The target is a TRASH domain-containing protein from Sulfolobales.

Target sequence: MIEKYVCIVCGRMFPQGQGVKITIKGTDYYFHSKACAYKFLREVVLSADPDCISGVAKDVRRKYDDILEKKREASKKVI

Starting nanobody, numbered sequentially along the chain: QVQLQESGGGLVQAGGSLRLSCAASGNIDSFSIMGWYRQAPGKERELVAGILSNGVINYADSVKGRFTISRDNAKNTVYLQMNSLKPEDTAVYYCAVAPVDRDTGVVRPEYWGQGTQVTVSS

Folding the sequences together gives this model.
């Protein structure tokens, strides 16, 4: 079986069904591991427009505030 | 459109060494994998070693420390130095070349050589 992907971060070869795929606007990027995928995403974030990224980060922060609030309310029901 | 010619196979005693060569002709993408696969009777073809045109190397665990792959991009030739050979290394060894999409990492369909027999006797 021929390896189907080369990790764009570290160059390690890996077969279909392994590794990590990240899709950005219809383009698929392939990584052999989560660590390589994280490194790529970190560099994408640091290279993008800071005002745009700051706004997205605030939105994601609020999403997690809501998730944590729902978890806290569910714990009160159990008691 | 790519032709591959392997050489260097043969019969060798356990503990011995062989050097395989594979010359590629035709139109080869500047970003590509060249490498070696092997197939023993009744087994699936498995990766032995691959080398990307930028020098990144991948080895199968079973050959690490014993085999060394190298590549001459100017000659489009890949070499496999096989040391400390064992009977389980007996197989047909195939050269392969595959283009790689630089942006995505997707490996395109590979070209194969005809294979060269390596036999390691005890």
């Amino acid at each position: 079986m021929i390896e189907k992907y080369v990790c764009i971060v570290c160059g390690r070869m890996f077969p279909q069904g392994q590794g990590v795929k990240i899709t950005i606007k219809g383009t698929d990027y392939y990584f052999h591991s989560k660590a390589c995928a994280y490194k790529f995403l970190r560099e994408v974030v640091l290279s993008a427009d800071p005002d745009c990224i700051s706004g997205v980060a605030k939105d994601v922060r609020r999403k997690y505030d809501d998730i944590l609030e729902k978890k806290r309310e569910a714990s009160k029901k159990v008691i | 459109q790519v032709q591959l010619q392997e050489s260097g196979g043969g019969l060798v005693q356990a503990g011995g060494s062989l050097r395989l060569s594979c010359a590629a002709s035709g139109n080869i993408d500047s970003f590509s994998i060249m490498g070696w696969y092997r197939q023993a009777p009744g087994k699936e073809r498995e990766l032995v070693a691959g080398i990307l045109s930028n020098g990144v190397i991948n080895y199968a665990d079973s050959v690490k420390g014993r085999f060394t792959i190298s590549r001459d991009n100017a000659k489009n030739t890949v070499y496999l130095q096989m040391n400390s050979l064992k009977p389980e290394d007996t197989a047909v060894y195939y050269c392969a070349v595959a283009p790689v999409d630089r942006d995505t990492g997707v490996v395109r369909p590979e070209y194969w050589g005809q294979g060269t027999q390596v036999t390691v006797s005890s």

All structures and binding outcomes here are computed predictions rather than measurements.

## Variant 1: Val107 to Ile

The binder's Val107, in CDR3, packs against target strand residues Lys4 and Tyr5 and shares a backbone hydrogen bond with Lys4. In the Ile variant, the predicted interaction is strengthened, making this the best design so far.

Ile keeps those contacts and also reaches target Met1, Glu3 and Val6, probably because its extra carbon fills spare room. Binder Tyr37 also gains packing against target Glu3, and binder Trp112 against Met1.

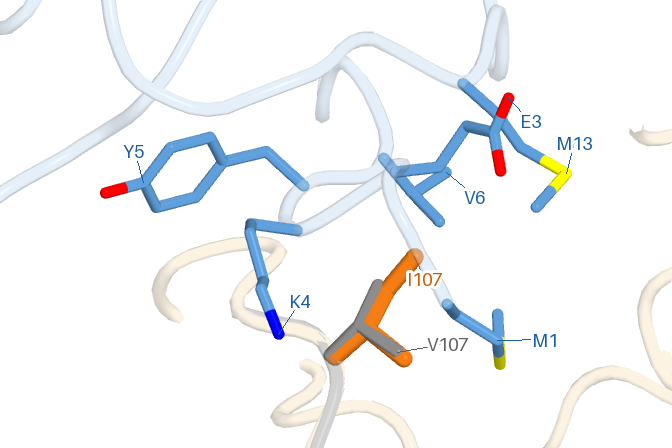
Val107 to Ile beside target Met1, Glu3, Lys4, Tyr5, Val6 and Met13, with the old side chain gray, the new one orange and the target blue. In every panel, a dashed line is a polar contact in that particular model; only those that persist from model to model count as bonds in the text.

## Variant 2: Gly105 to Val

Gly105, in CDR3, forms a backbone hydrogen bond with target Val6. What Val produces here is far weaker predicted binding, with no reliable placement on the target. The backbones probably lie too close to admit a side chain.

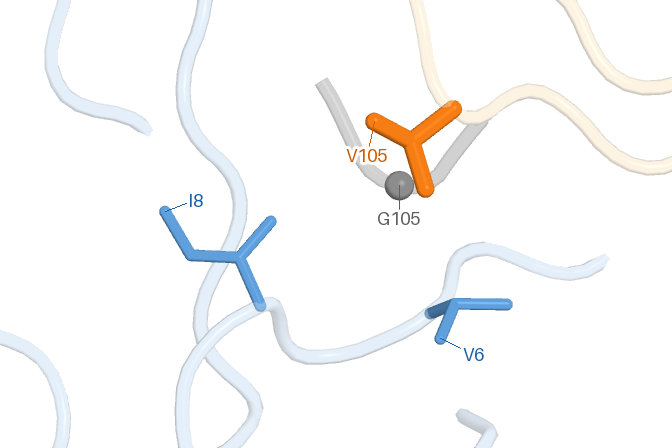
Gly105 to Val, with target Val6 and Ile8.

## Variant 3: Ile33 to Tyr

Ile33, in CDR1, rests against target Met13. What the Tyr variant does to predicted binding is reduce it sharply. No convincing complex emerges, perhaps because the ring is too bulky for this spot.

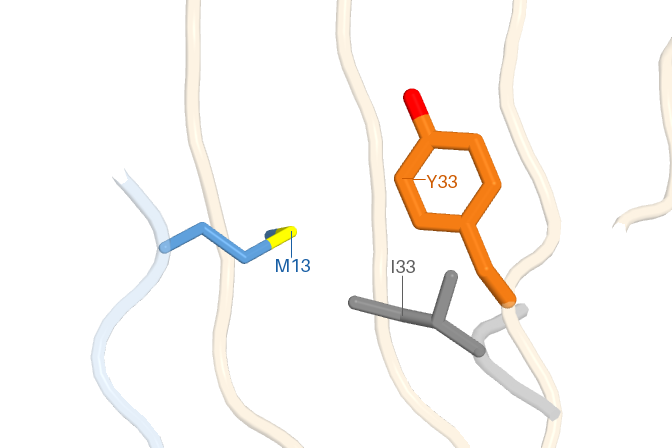
Ile33 to Tyr, with target Met13.

## Variant 4: Gly105 to Glu

Gly105 meets target Val6 backbone to backbone. Were the binder to take on Glu here, the result would be a large loss of predicted binding. The binding mode becomes uncertain, as with Val, suggesting a shortage of space whatever the side chain's chemistry.

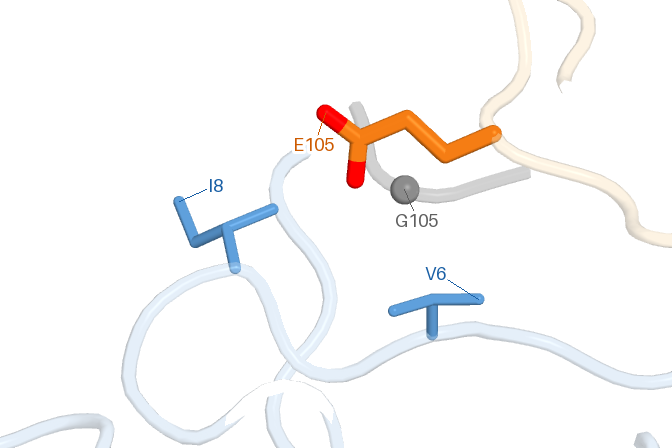
Gly105 to Glu, with target Val6 and Ile8.

## Variant 5: Asn58 to Gln

Asn58, in CDR2, hydrogen-bonds to the backbone of target Gly11 and Met13 and packs against Arg12 and Met13. In the Gln variant, the modelled interaction is weakened.

Gln holds on to Met13 but loses Gly11 and Arg12. Its amide sits one carbon farther out, probably too far to bridge the same backbone groups.

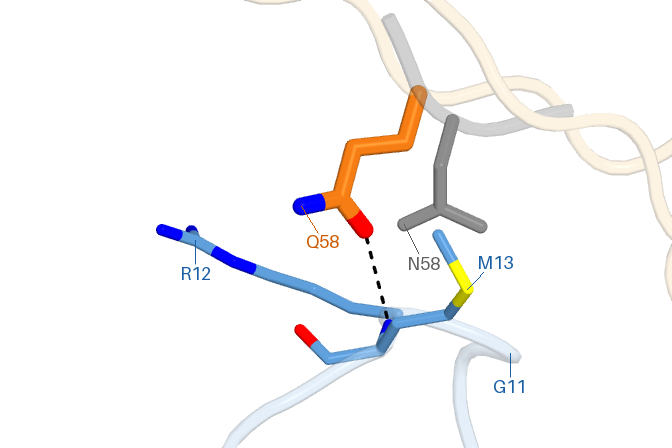
Asn58 to Gln, with target Gly11, Arg12 and Met13.

## Variant 6: Val106 to Pro

Val106, in CDR3, lies against target Tyr5 and Tyr30. What Pro produces is much weaker predicted binding, without a dependable docked structure. Its ring likely distorts the backbone between binder residues 105 and 107, which both hydrogen-bond to the target strand.

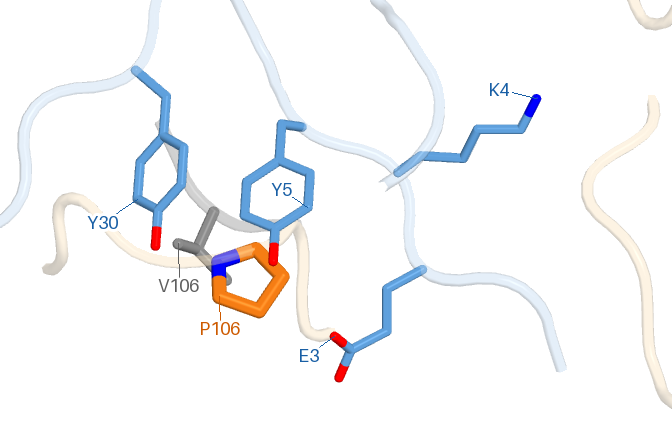
Val106 to Pro, with target Glu3, Lys4, Tyr5 and Tyr30.

## Variant 7: Ile107 to Phe

Ile107 touches target Met1 and Glu3 through Val6, with a backbone hydrogen bond to Lys4. What the Phe variant does to computed binding is reduce it greatly. The binder finds no clear position, suggesting that the space Ile fills cannot take a rigid aromatic ring.

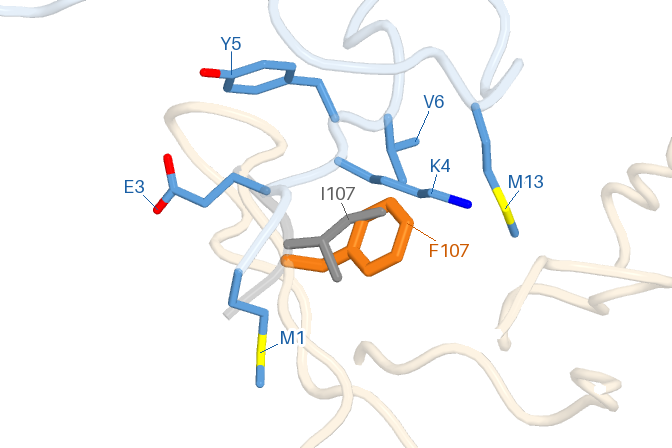
Ile107 to Phe, with target Met1, Glu3 through Val6, and Met13.

## Variant 8: Gly105 to Thr

Gly105 contributes its backbone hydrogen bond to target Val6. Were the binder to take on Thr, predicted binding would fall steeply, leaving no trustworthy complex. Hydrophobic, charged and small polar replacements all fare alike, so this position probably needs glycine's tiny size or backbone freedom.

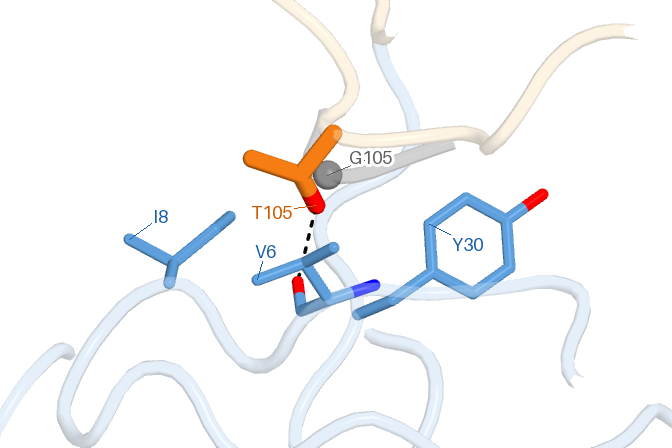
Gly105 to Thr, with target Val6, Ile8 and Tyr30.

## Variant 9: Asp103 to Leu

Asp103, in CDR3, only grazes target Ile8 and Tyr29. In the Leu variant, the predicted interaction is strengthened, and the swap joins Ile107 in the best design so far.

Leu packs against target Tyr29. A nonpolar side chain likely suits that aromatic surface better than a carboxylate, which is costly to pull out of water.

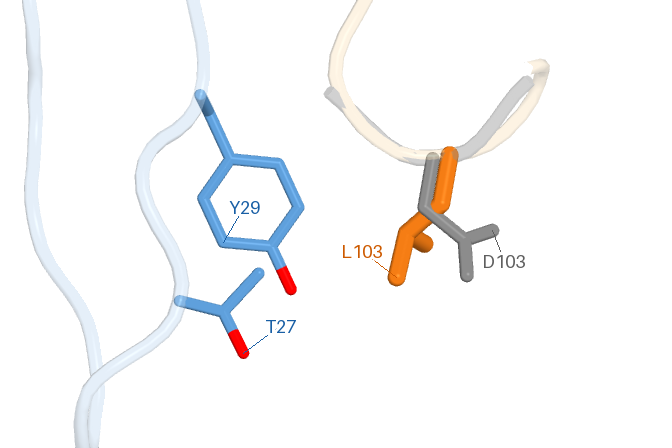
Asp103 to Leu, with target Thr27 and Tyr29.

## Variant 10: Gly50 to Leu

Gly50, in CDR2, makes only glancing contact with target Met13. What Leu produces is far weaker predicted binding, with no settled arrangement of the two chains. The added bulk may take up room that Met13 needs, or crowd the binder's own residues.

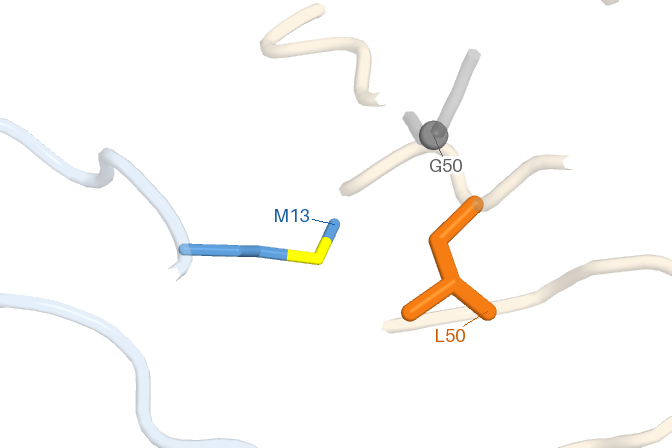
Gly50 to Leu, with target Met13.

## Variant 11: Ile107 to Val

Ile107 now packs along target Glu3 through Val6 and keeps its backbone bond to Lys4. What the return to Val does to modelled binding is reduce it.

Val retains target Lys4 and Tyr5 but loses Glu3 and Val6, although binder Leu52 picks up Val6. This supports the inference that Ile's extra reach matters.

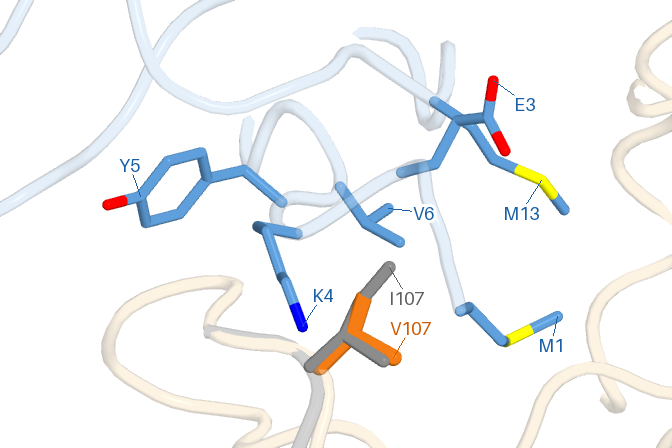
Ile107 to Val, with target Met1, Glu3 through Val6, and Met13.

## Variant 12: Asn58 to Ile

Asn58 bonds to the backbone of target Gly11 and Met13 and leans on Arg12 and Met13. Were the binder to take on Ile, the result would be a large loss of predicted binding, with no credible complex. Ile's side chain cannot hydrogen-bond, and its branched bulk may also crowd the target backbone.

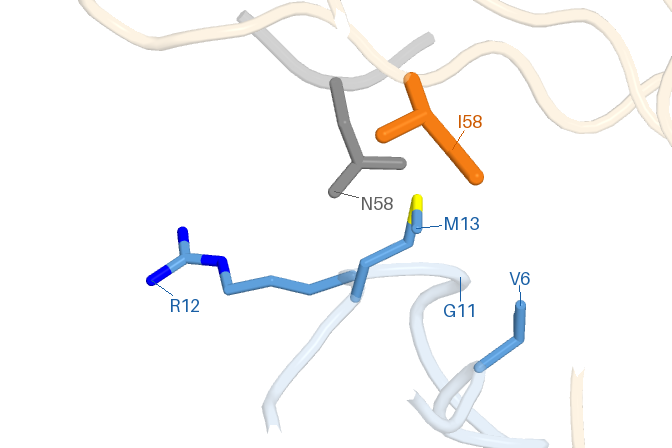
Asn58 to Ile, with target Val6, Gly11, Arg12 and Met13.

## Variant 13: Thr104 to Pro

Thr104, in CDR3, packs against target Asp28 and shares a backbone hydrogen bond with Tyr30. In the Pro variant, the predicted interaction is greatly weakened, and the binder's placement is uncertain. Proline restricts the backbone and lacks an amide hydrogen, either of which could disrupt the pairing with Tyr30.

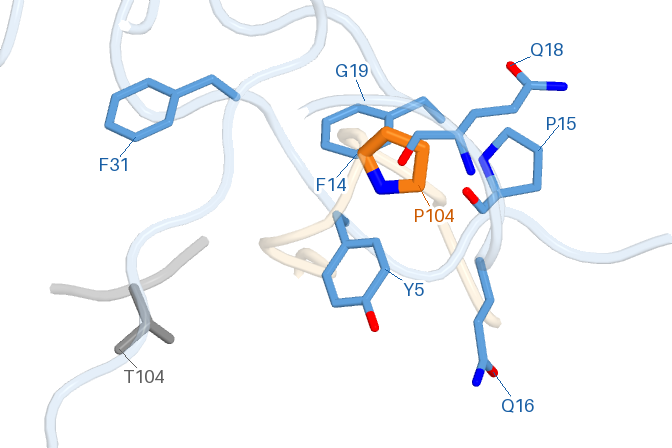
Thr104 to Pro, laid onto the earlier design's pose, with target Tyr5, Phe14, Pro15, Gln16, Gln18, Gly19 and Phe31.

## Variant 14: Ile107 to Met

Ile107 covers target Glu3 through Val6 and bonds to the Lys4 backbone. What Met produces is weaker computed binding.

Met keeps all of this and adds target Met13, so the contacts alone do not explain the drop. Possibly its flexible chain costs more to order, or supports strand pairing less well than β-branched Ile.

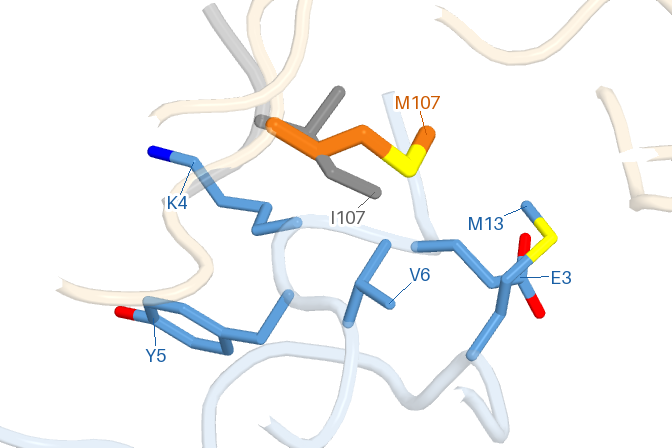
Ile107 to Met, with target Glu3 through Val6, and Met13.

## Variant 15: Glu110 to Phe

Glu110, in CDR3, has no lasting contact with the target. What the Phe variant does to predicted binding is improve it, so the swap is kept alongside Leu103 and Ile107.

Phe packs against target Ile2, as binder Tyr37 now does too. New hydrogen bonds run from binder Tyr37 and Glu44 to the backbone of target Glu3 and Met1, respectively. The ring probably offers Ile2 a hydrophobic surface that helps settle the target's N-terminus.

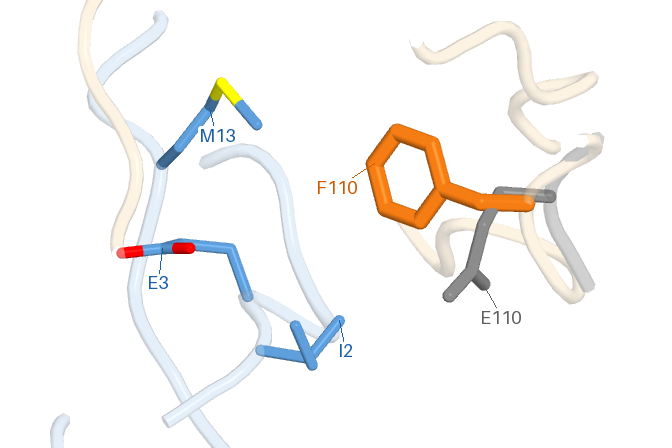
Glu110 to Phe, with target Ile2, Glu3 and Met13.

## Variant 16: Val106 to Ile

Val106 sits against target Tyr5 and Tyr30. Were the binder to take on Ile, predicted binding would be about the same, so Val stays. Ile touches the same tyrosines, and its extra carbon apparently finds little more to cover.

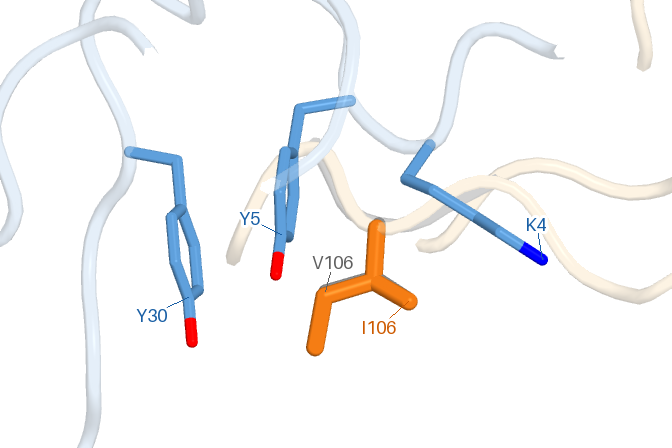
Val106 to Ile, with target Lys4, Tyr5 and Tyr30.

## Variant 17: Asn58 to Gly

Asn58 spans target Gly11 through Met13, hydrogen-bonding to the backbone at both ends. In the Gly variant, the modelled interaction is weakened.

Gly makes no consistent target contact, while binder Leu52 gains one with target Val6. The loss is milder than with Ile, suggesting that an ill-fitting side chain here can cost more than a gap.

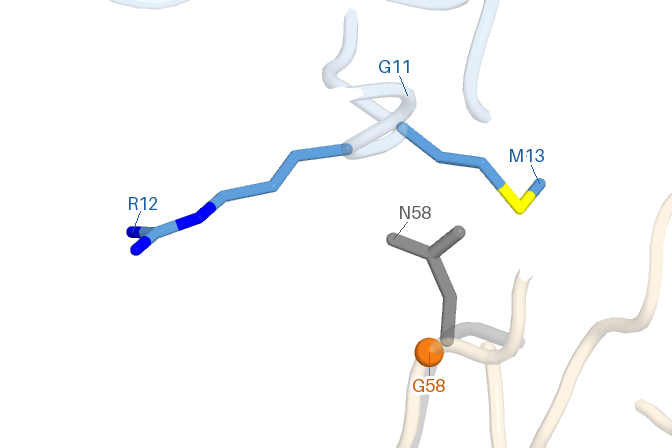
Asn58 to Gly, with target Gly11, Arg12 and Met13.

## Variant 18: Val106 to Leu

Val106 contacts both Tyr5 and Tyr30 of the target. What Leu produces is essentially unaltered predicted binding, and Val again stays. Leu keeps Tyr5 but loses Tyr30, so exact side-chain shape seems to matter little among these aliphatic residues.

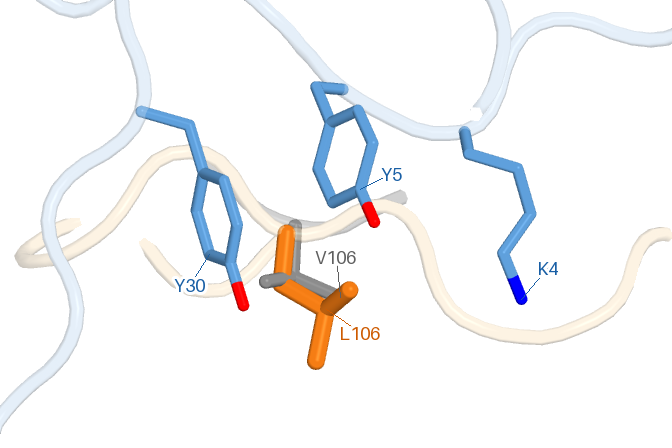
Val106 to Leu, with target Lys4, Tyr5 and Tyr30.

## Variant 19: Ile107 to Pro

Ile107 combines packing on target Glu3 through Val6 with a backbone bond to Lys4. What the Pro variant does to predicted binding is reduce it severely, leaving no well-defined complex. Proline cannot donate a backbone hydrogen bond and likely breaks the strand pairing.

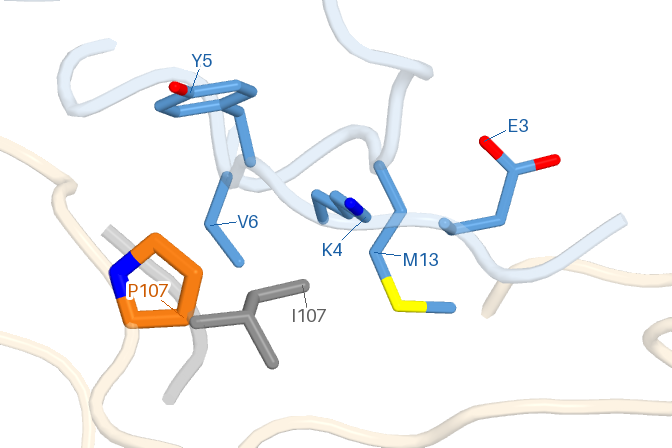
Ile107 to Pro, with target Glu3 through Val6, and Met13.

## The overall best design

The best design carries Asp103 to Leu, Val107 to Ile and Glu110 to Phe. It is predicted to bind far better than the starting nanobody, though its modelled interface is only moderately confident.

Final sequence: QVQLQESGGGLVQAGGSLRLSCAASGNIDSFSIMGWYRQAPGKERELVAGILSNGVINYADSVKGRFTISRDNAKNTVYLQMNSLKPEDTAVYYCAVAPVDRLTGVIRPFYWGQGTQVTVSS

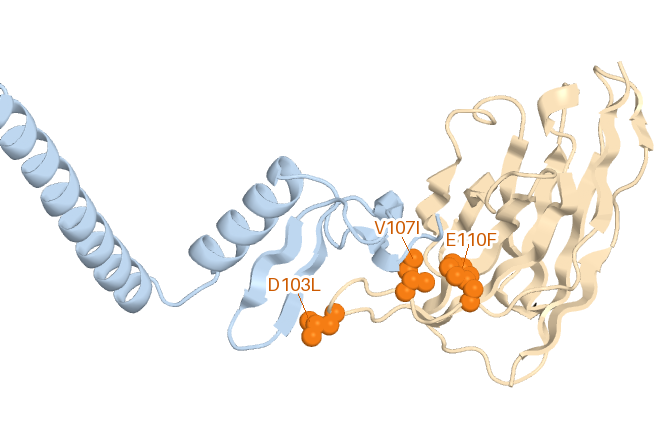
The whole final complex, target pale blue and binder pale orange, with side chains that differ from the start as orange spheres.

## What this target wants from a binder

The predictions favor a CDR3 that pairs with the target's strands, backbone to backbone: binder 104 with target Tyr30, 105 with Val6, and 107 with Lys4. Gly is preferred at 105, and Ile at 107 beats the shorter Val, the flexible Met and the bulky Phe. Position 106 accepts Val, Ile or Leu against target Tyr5.

On the flanks, the predictions favor hydrophobic side chains in place of little-used acidic ones: Leu103 against target Tyr29, and Phe110 against target Ile2. Binder framework residues Tyr37, Glu44, Arg45, Leu47 and Trp112 also hold the target's N-terminus, though none was varied. In CDR2, Asn58 offers the favored short amide for the backbone of target Gly11 and Met13.

The predictions argue against proline at binder positions 104, 106 and 107, against replacing Gly105 or Asn58, and against added bulk at binder positions 33 and 50, beside target Met13.